The target is an HPt domain-containing protein from Gammaproteobacteria.

Target sequence: MYDIPVDLDLGMLQGLKDLLGEKFVELVKTYNSDSMRRIELMRDALQVSDFDTIKHEAHGLKGSSRNVGANSLAALCGDMEIKGKEQDTANMEQLFSAIEQQFAAISAQLRKLIA

Starting binder sequence: MPLTEEEKEKNLEIAKKAQEDLSEVLDEYEEELEDDEVDDEDLSSHSDKFFGLVSEAIAYKASQ

Computed backbone of the complex, before any changes:
């Protein structure tokens, strides 16, 4: 269920780089820091069953991940958003762990692209 | 169907404006990250606005 391969749409990222020019590096850095912050918010929300925060932060991370071509991460965030909306705790911690692992891999790839 | 010269000029202006808007929102977000008084709800709201603008720019470029 959560064995989604890590992928990053490099063609989409090249298009974004062409659009933003020198601001592309700032976009990647902003995506990485914002994603880390949202992941930490979701982690804290899991501890206290704050499903509204889980839903909202997963929704935001889904959208930003699609923007950088991280479609597998976006799909996991979409599932987490639905679980938050439905207050469905089944496998929610496993899904969150998959989100953390996918983000770590995507973040590393993005850092290489701007190095 | 090839674009008219007027349509090409309008598209270029839209692309330049999108790049300028993204740069302005990025600068604002970076300033907020340095402000200890800004809470996470405000940061998430600004981030959603920023990536929403990115989505619009991507959709516009894809329509070309």
């Amino acid at each position: 269920m959560y064995d989604i391969p890590v992928d990053l749409d490099l063609g989409m990222l090249q298009g974004l780089k062409d659009l933003l020019g020198e601001k592309f590096v700032e976009l990647v850095k902003t995506y990485n820091s914002d994603s880390m912050r949202r992941i930490e918010l979701m982690r804290d929300a899991l501890q206290v069953s704050d499903f509204d925060t889980i839903k909202h932060e997963a929704h935001g991370l889904k959208g930003s991940s699609r923007n950088v071509g991280a479609n597998s991460l976006a799909a996991l965030c979409g599932d987490m958003e639905i679980k938050g909306k439905e207050q469905d705790t089944a496998n929610m911690e496993q899904l969150f762990s998959a989100i953390e692992q996918q983000f770590a891999a995507i973040s590393a790839q993005l850092r290489k692209l701007i190095a | 169907m090839p674009l008219t010269e007027e349509e090409k000029e309008k598209n270029l202006e839209i692309a330049k404006k999108a790049q300028e808007d993204l740069s302005e929102v990025l600068d604002e977000y970076e300033e907020e990250l340095e402000d200890d008084e800004v809470d996470d709800e405000d940061l998430s709201s600004h981030s959603d606005k920023f990536f929403g603008l990115v989505s619009e720019a991507i959709a516009y470029k894809a329509s070309q």

Every structure and binding effect described here is a computed prediction, not an experimental finding.

## Positions 26 and 57

True or false: L26I/A57L strengthens binding to the target. True, predicted binding improves.

On the binder's first helix, Leu26 lies against the target's Lys23, Glu26 and Thr30, while isoleucine keeps only Glu26. On the second helix, residue 57 meets target Leu19 before and after. Leucine may cover that hydrophobic side chain better than alanine, though neither mutation is tested alone. This variant becomes the template for further mutations.

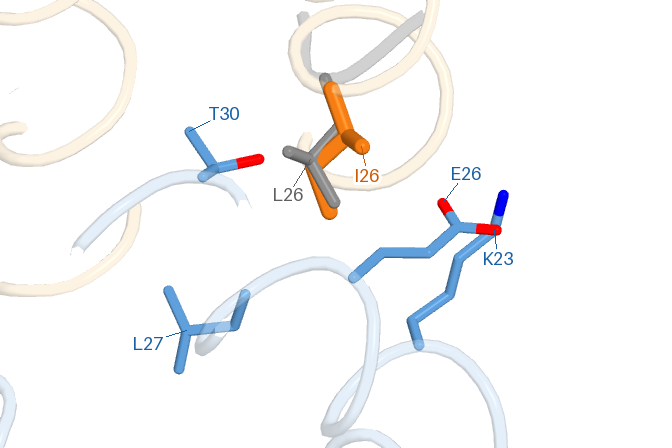
L26I beside Lys23, Glu26, Leu27 and Thr30, with the old side chain gray, the new one orange and target residues blue. Only one of the repeated predictions is pictured each time, with dashes for its possible hydrogen bonds; the discussion ignores those that don't recur across predictions.

## Positions 50 and 55

Would F50N/S55Y help or hurt the interaction with the target? Hurt, and badly, the prediction says.

In the template, Phe50 rests on the target's Leu27 and Thr30, and Ser55 hydrogen-bonds to target Asn67. The variant has no reliable bound structure. Replacing a hydrophobic ring with a polar amide could be responsible, as could crowding from the tyrosine. The template stays.

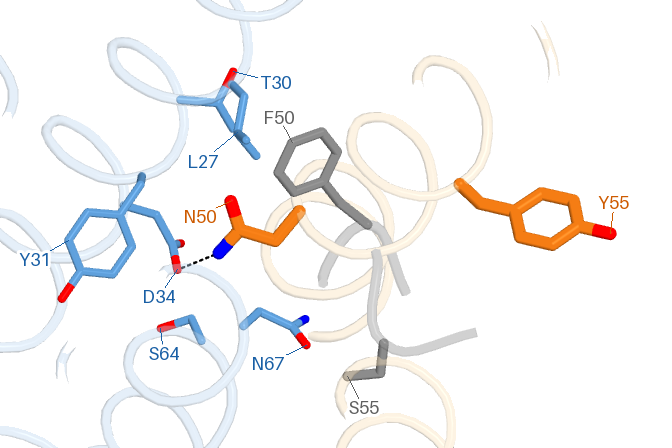
F50N/S55Y with target Leu27, Thr30 and Asn67 among the residues drawn.

## Positions 26, 42 and 44

How would you characterise the impact of I26Y/D42K/S44N on the bound state? The modelled bound state is stabilised.

Binder Ser44 hydrogen-bonds to the target's Arg37 and Glu57 and makes a backbone hydrogen bond with Arg38. Asn44 bonds to all three, and an amide, being both donor and acceptor, plausibly suits these mixed charges. Binder Tyr26 keeps the contact with target Glu26, while residue 42 has no lasting contact in either form. All three mutations carry forward.

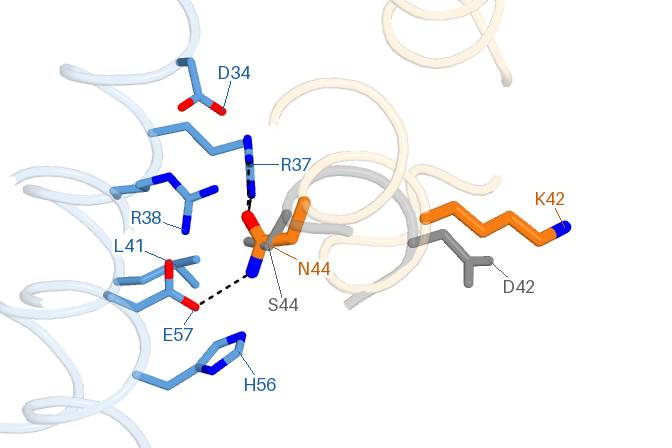
S44N and D42K, shown with target Arg37, Arg38 and Glu57.

## Positions 23 and 43

True or false: S23G/L43G strengthens binding. False; predicted binding gets much weaker.

The template's Ser23 hydrogen-bonds to target Glu26, and its Leu43 lies against target Arg37. Glycine removes both side chains and tends to loosen helices, and either effect might explain why no convincing complex emerges. Both mutations are dropped.

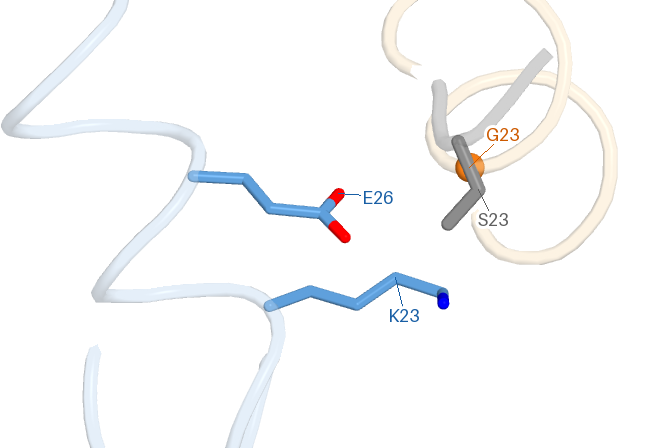
S23G next to target Lys23 and Glu26.

## Positions 40 and 44

Would D40N/N44D help or hurt? Help, according to the prediction.

The negative charge moves one turn along the binder's second helix. Asp40 has a salt bridge with target Arg37 and touches Leu41; Asn40 keeps just a hydrogen bond to Arg37. Asp44, however, forms salt bridges with both Arg37 and Arg38 and hydrogen-bonds to target His56. Reaching both arginines may outweigh sitting near the target's negative Glu57. This is the new template.

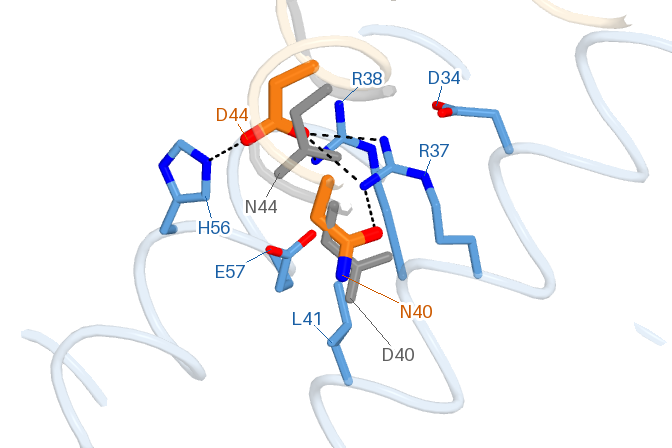
N44D and D40N facing target Arg37, Arg38, Leu41, His56 and Glu57.

## Positions 43, 51 and 58

What does L43E/F51Y/I58A do to the bound state? It is strongly destabilised in the model.

All three binder positions provide nonpolar contact: Leu43 with target Arg37, Phe51 with Thr30, Tyr31 and Ser64, and Ile58 with Met12, Leu16 and Asn67. The variant adds a charge, adds a hydroxyl and trims a side chain. With no trustworthy placement on the target, the blame cannot be divided. The template is unchanged.

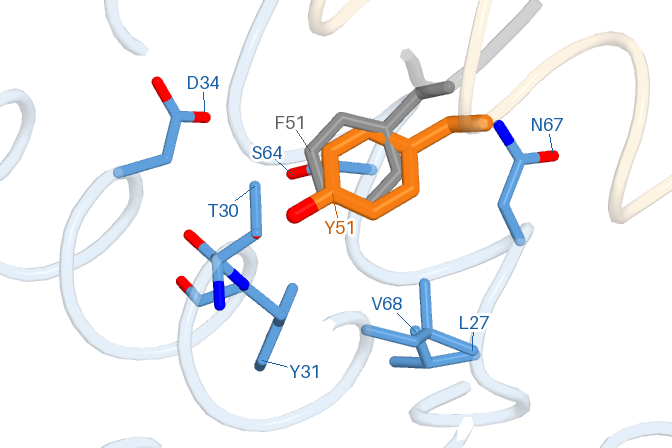
F51Y among target residues including Thr30, Tyr31, Ser64 and Asn67.

## Positions 33 and 50

True or false: L33Y/F50I strengthens binding. False; binding is predicted to weaken.

Binder Tyr33 settles against target Ser33, which leucine only grazes. But Ile50 hardly reaches target Thr30 and loses Leu27, both of which Phe50 covers. This suggests that position 50 needs reach as well as hydrophobicity, although contacts elsewhere also change. Neither mutation is kept.

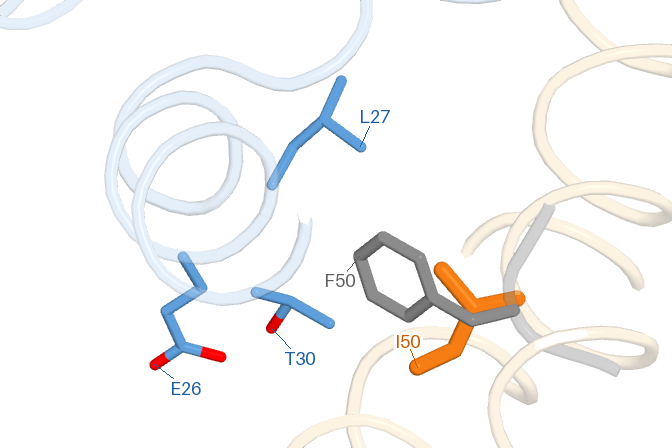
F50I opposite target Glu26, Leu27 and Thr30.

## Positions 50 and 51

Would F50K/F51L help or hurt the interaction? It is expected to hurt severely.

The binder's two phenylalanines together cover the target's Leu27, Thr30, Tyr31 and Ser64. Lysine brings a charge to this patch, and leucine offers less surface than a ring. No dependable bound arrangement is found, which fits the idea that this aromatic pair anchors the binder. The template keeps both rings.

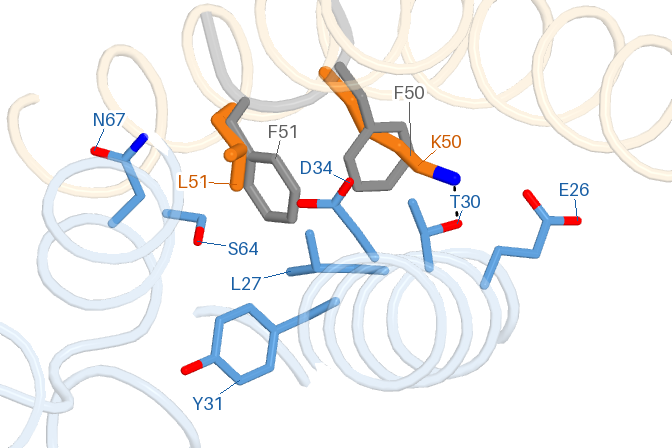
F51L and F50K with target Leu27, Thr30, Tyr31 and Ser64.

## Positions 26 and 47

How does Y26L/S47T affect the bound state? The computed complex is greatly destabilised.

Binder Tyr26 lies along the target's Glu26 and Lys29, and Ser47 hydrogen-bonds to target Asp34 and Arg38. The variant cannot be placed with confidence. Since the starting binder also has Leu26, suspicion falls on threonine, whose extra methyl may not fit, but that is an inference. The variant is set aside.

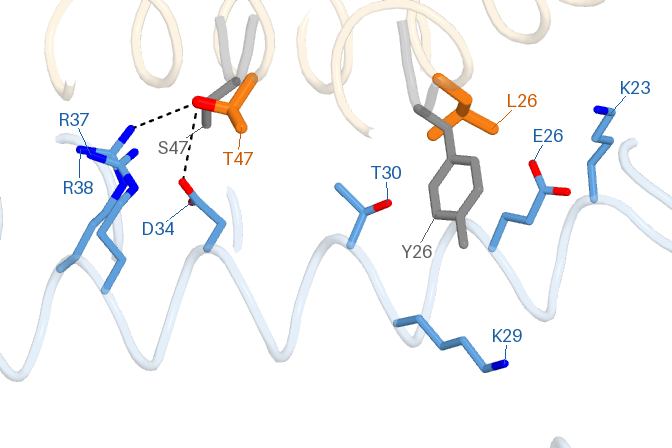
S47T and Y26L near target Glu26, Lys29, Asp34 and Arg38.

## Positions 29, 40 and 61

True or false: Y29H/N40Y/K61H strengthens binding. False; modelled binding falls sharply.

Binder Tyr29 hydrogen-bonds to the target's Asp34 and Arg37, whereas the shorter histidine merely brushes Thr30 and Ser33. Tyr40 trades a hydrogen bond to Arg37 for packing against it and Leu41. His61 loses target Gly15 and scarcely meets Leu19. The salt bridge from binder Asp44 to Arg37 also goes, so a disrupted polar network is a likely cause. The template stands.

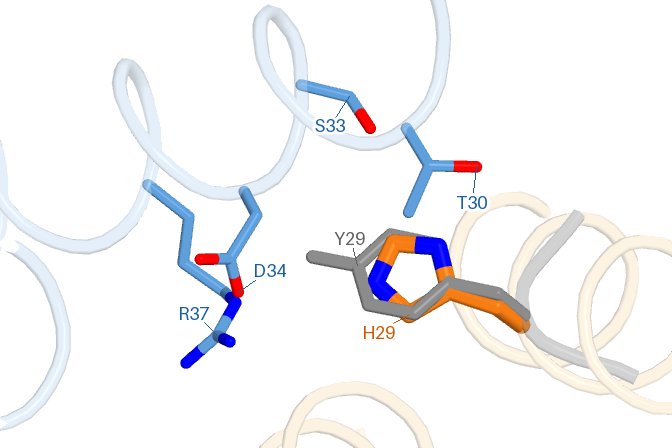
Y29H with target Thr30, Ser33, Asp34 and Arg37.

## Positions 33, 43 and 47

Would L33F/L43I/S47D help or hurt? Hurt, by a large predicted margin.

The template's Leu33 is marginal to the interface, but Leu43 leans on target Arg37, and Ser47 bonds to target Asp34 and Arg38. An aspartate at 47 could be repelled by Asp34, and isoleucine changes the shape offered to Arg37. No credible complex is available to check either idea, and nothing carries forward.

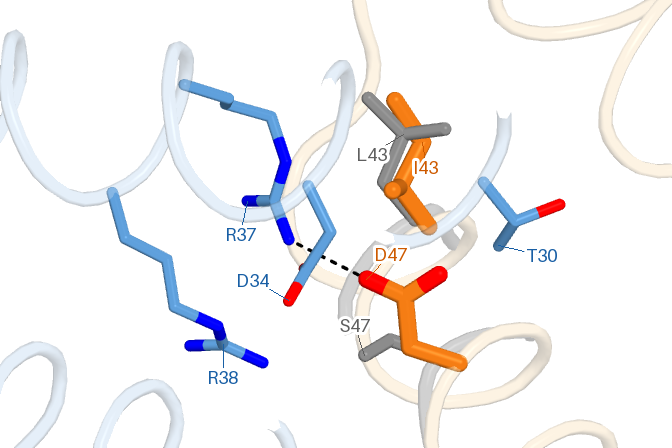
S47D and L43I beside target Thr30, Asp34, Arg37 and Arg38.

## Positions 26 and 51

What is the impact of Y26L/F51P on the bound state? It is predicted to be heavily destabilised.

Binder Pro51 touches only target Asn67, giving up the phenylalanine's packing on Thr30, Tyr31 and Ser64 and its backbone hydrogen bond to Asn67. Proline also tends to disrupt a helix. The binder shifts, and its Leu26 meets the target's Leu20 and Leu27 instead of Glu26 and Lys29. Losing the ring probably matters most. The template remains.

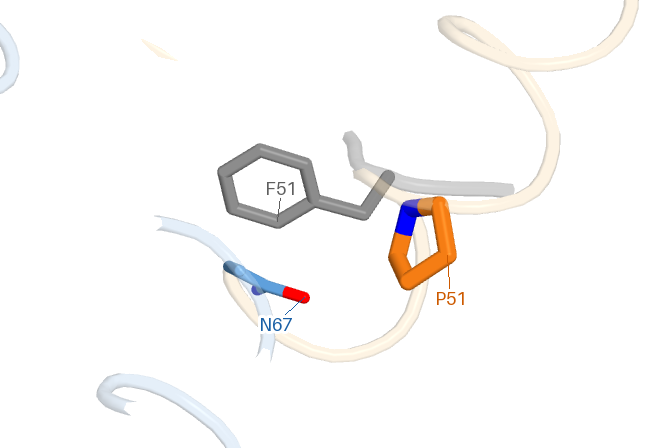
F51P near target Asn67, with the old binder laid onto the new pose.

## Positions 52 and 58

True or false: G52S/I58A strengthens binding. True, computed binding improves.

The contacts do not explain this well. Binder residue 52 has no stable partner either way, and Ala58 only skims target Leu16, where isoleucine packs against Met12, Leu16 and Asn67. Serine may steady the helix, or alanine may let it sit closer, since binder Phe51 gains packing with Asn67. Both enter the template. Evidently I58A need not be harmful, despite the earlier L43E/F51Y/I58A result.

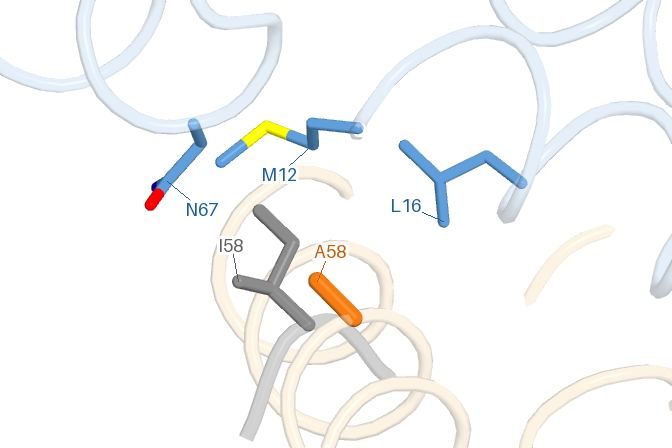
I58A facing target Met12, Leu16 and Asn67.

## Positions 16 and 44

Would K16A/D44N help or hurt? Hurt, in the model.

Binder residue 16 makes no sustained target contact before or after. Asn44 replaces the salt bridges to the target's Arg37 and Arg38 with hydrogen bonds, and also bonds to Glu57. Elsewhere, binder Val54 loses target Asn67 and binder Lys61 loses target Leu19. The cost could come from either mutation, and neither is adopted.

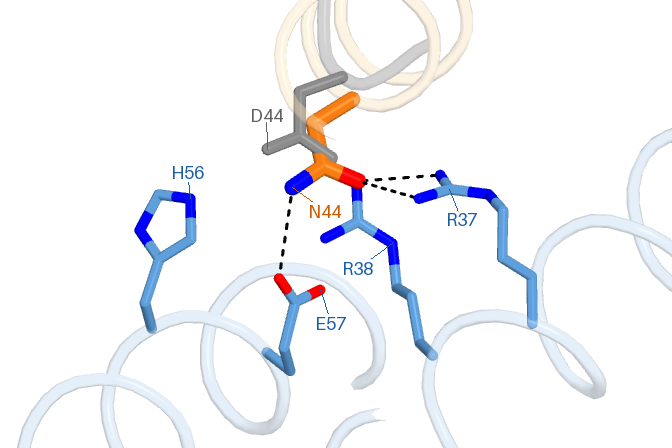
D44N with target Arg37, Arg38, His56 and Glu57.

## Positions 44 and 61

How would you characterise the effect of D44N/K61I? The predicted bound state is destabilised.

Binder Asn44 again gives up the salt bridges, here hydrogen-bonding to the target's Arg37, Arg38, His56 and Glu57. Ile61 adds target Leu16 to the lysine's contacts with Gly15 and Leu19. That extra packing brings no net gain, perhaps because the binder's Ser23 and Tyr29 lose hydrogen bonds to target Glu26 and Arg37, respectively. The template holds.

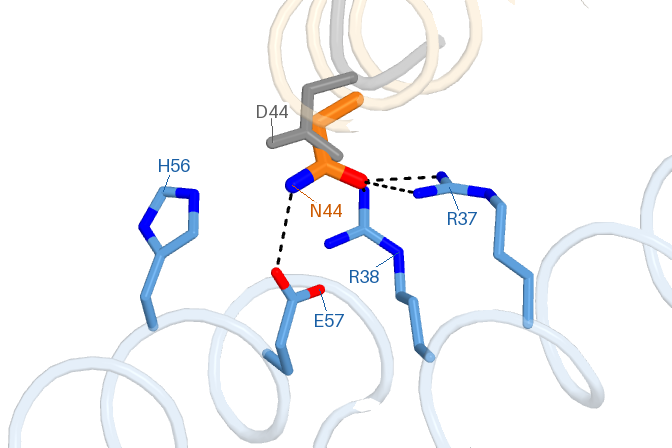
D44N amid the target's Arg37, Arg38, His56 and Glu57.

## Positions 44 and 55

True or false: D44N/S55G strengthens binding. False; predicted binding is essentially unchanged.

Binder residue 55 only grazes target Asn67, whether serine or glycine. Asn44 exchanges the salt bridges for hydrogen bonds but also removes a like charge beside target Glu57. Those effects may roughly cancel, which would point to the accompanying mutations in the two preceding variants. The template is retained.

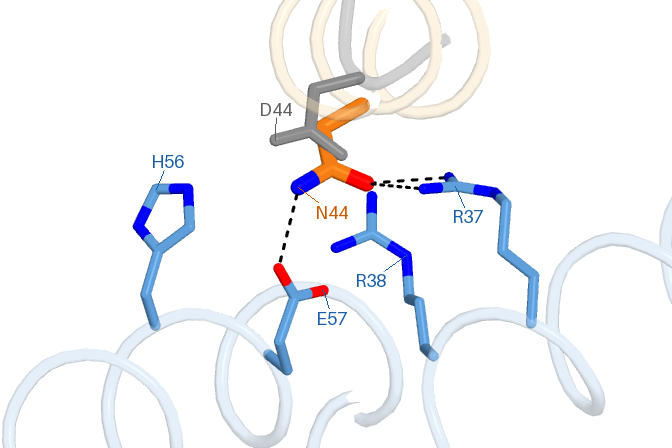
D44N alongside target Arg37, Arg38, His56 and Glu57.

## Positions 23, 26 and 30

Would S23Y/Y26T/E30N help or hurt? Neither, really, as far as the prediction goes.

Binder Tyr23 packs against target Lys23, replacing the serine's hydrogen bonds to Lys23 and Glu26. Thr26 loses most of the tyrosine's contact with target Glu26 and Lys29, and binder residue 30 stays peripheral. The new ring may compensate for the lost one, or this edge may simply be tolerant. The template stays as it is.

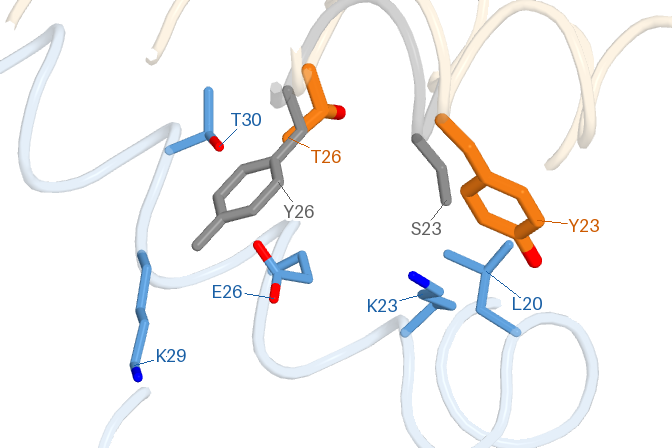
S23Y and Y26T with target Leu20, Lys23, Glu26, Lys29 and Thr30.

## Positions 19 and 44

What does Q19I/D44N do to the bound state? The model finds it stabilised.

Binder Gln19 hydrogen-bonds to the backbone of target Leu19 and touches Leu20. Isoleucine instead packs against Leu19, Leu20 and Lys23, a good chemical match for a largely nonpolar patch. Asn44 hydrogen-bonds to the target's Arg37, Arg38 and Glu57, and binder Asp48 gains a salt bridge with Arg38. Because D44N brings no gain in its three other pairings, Ile19 is the likelier source, though it is never tested alone. Both mutations are kept.

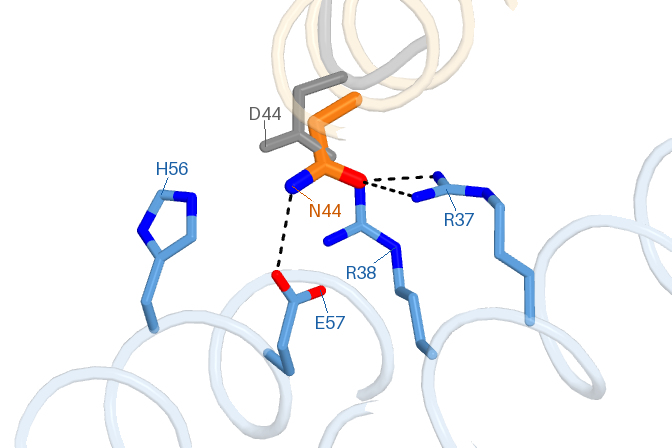
D44N shown against target Arg37, Arg38, His56 and Glu57.

## What the target asks of a binder

The Q19I/D44N variant is the best design overall, with a confidently modelled interface and far better predicted binding than the start. Relative to the starting binder, it carries Q19I/L26Y/D40N/D42K/S44N/G52S/A57L/I58A.

Final binder sequence: MPLTEEEKEKNLEIAKKAIEDLSEVYDEYEEELEDDEVDNEKLNSHSDKFFSLVSELAAYKASQ

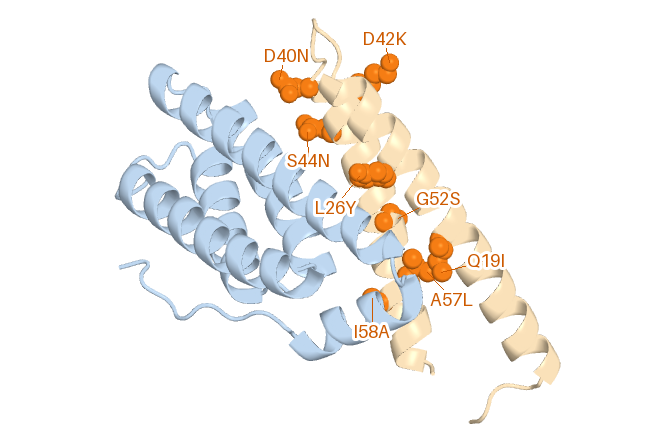
The whole final complex, with the target pale blue, the binder pale orange and side chains that differ from the start as orange spheres.

The predictions favor phenylalanines at binder positions 50 and 51, covering the target's Leu27, Thr30, Tyr31 and Ser64. They also favor nonpolar side chains around target Leu19 and Leu20, supplied by the binder's Ile19, Leu22, Leu57 and Tyr60.

Around the target's Asp34, Arg37, Arg38 and Glu57, they favor a polar network: Tyr29 for reach, a small Ser47, Asn40, Asp48, and either asparagine or aspartate at 44, with Leu43 resting against Arg37. Binder positions 23, 26 and 58 appear to allow more variety.

The changes to avoid are replacing either phenylalanine, Tyr29, Leu43 or Ser47, since every variant that does so has weaker predicted binding. Each of those variants carries more than one mutation, so the case against any single change remains an inference.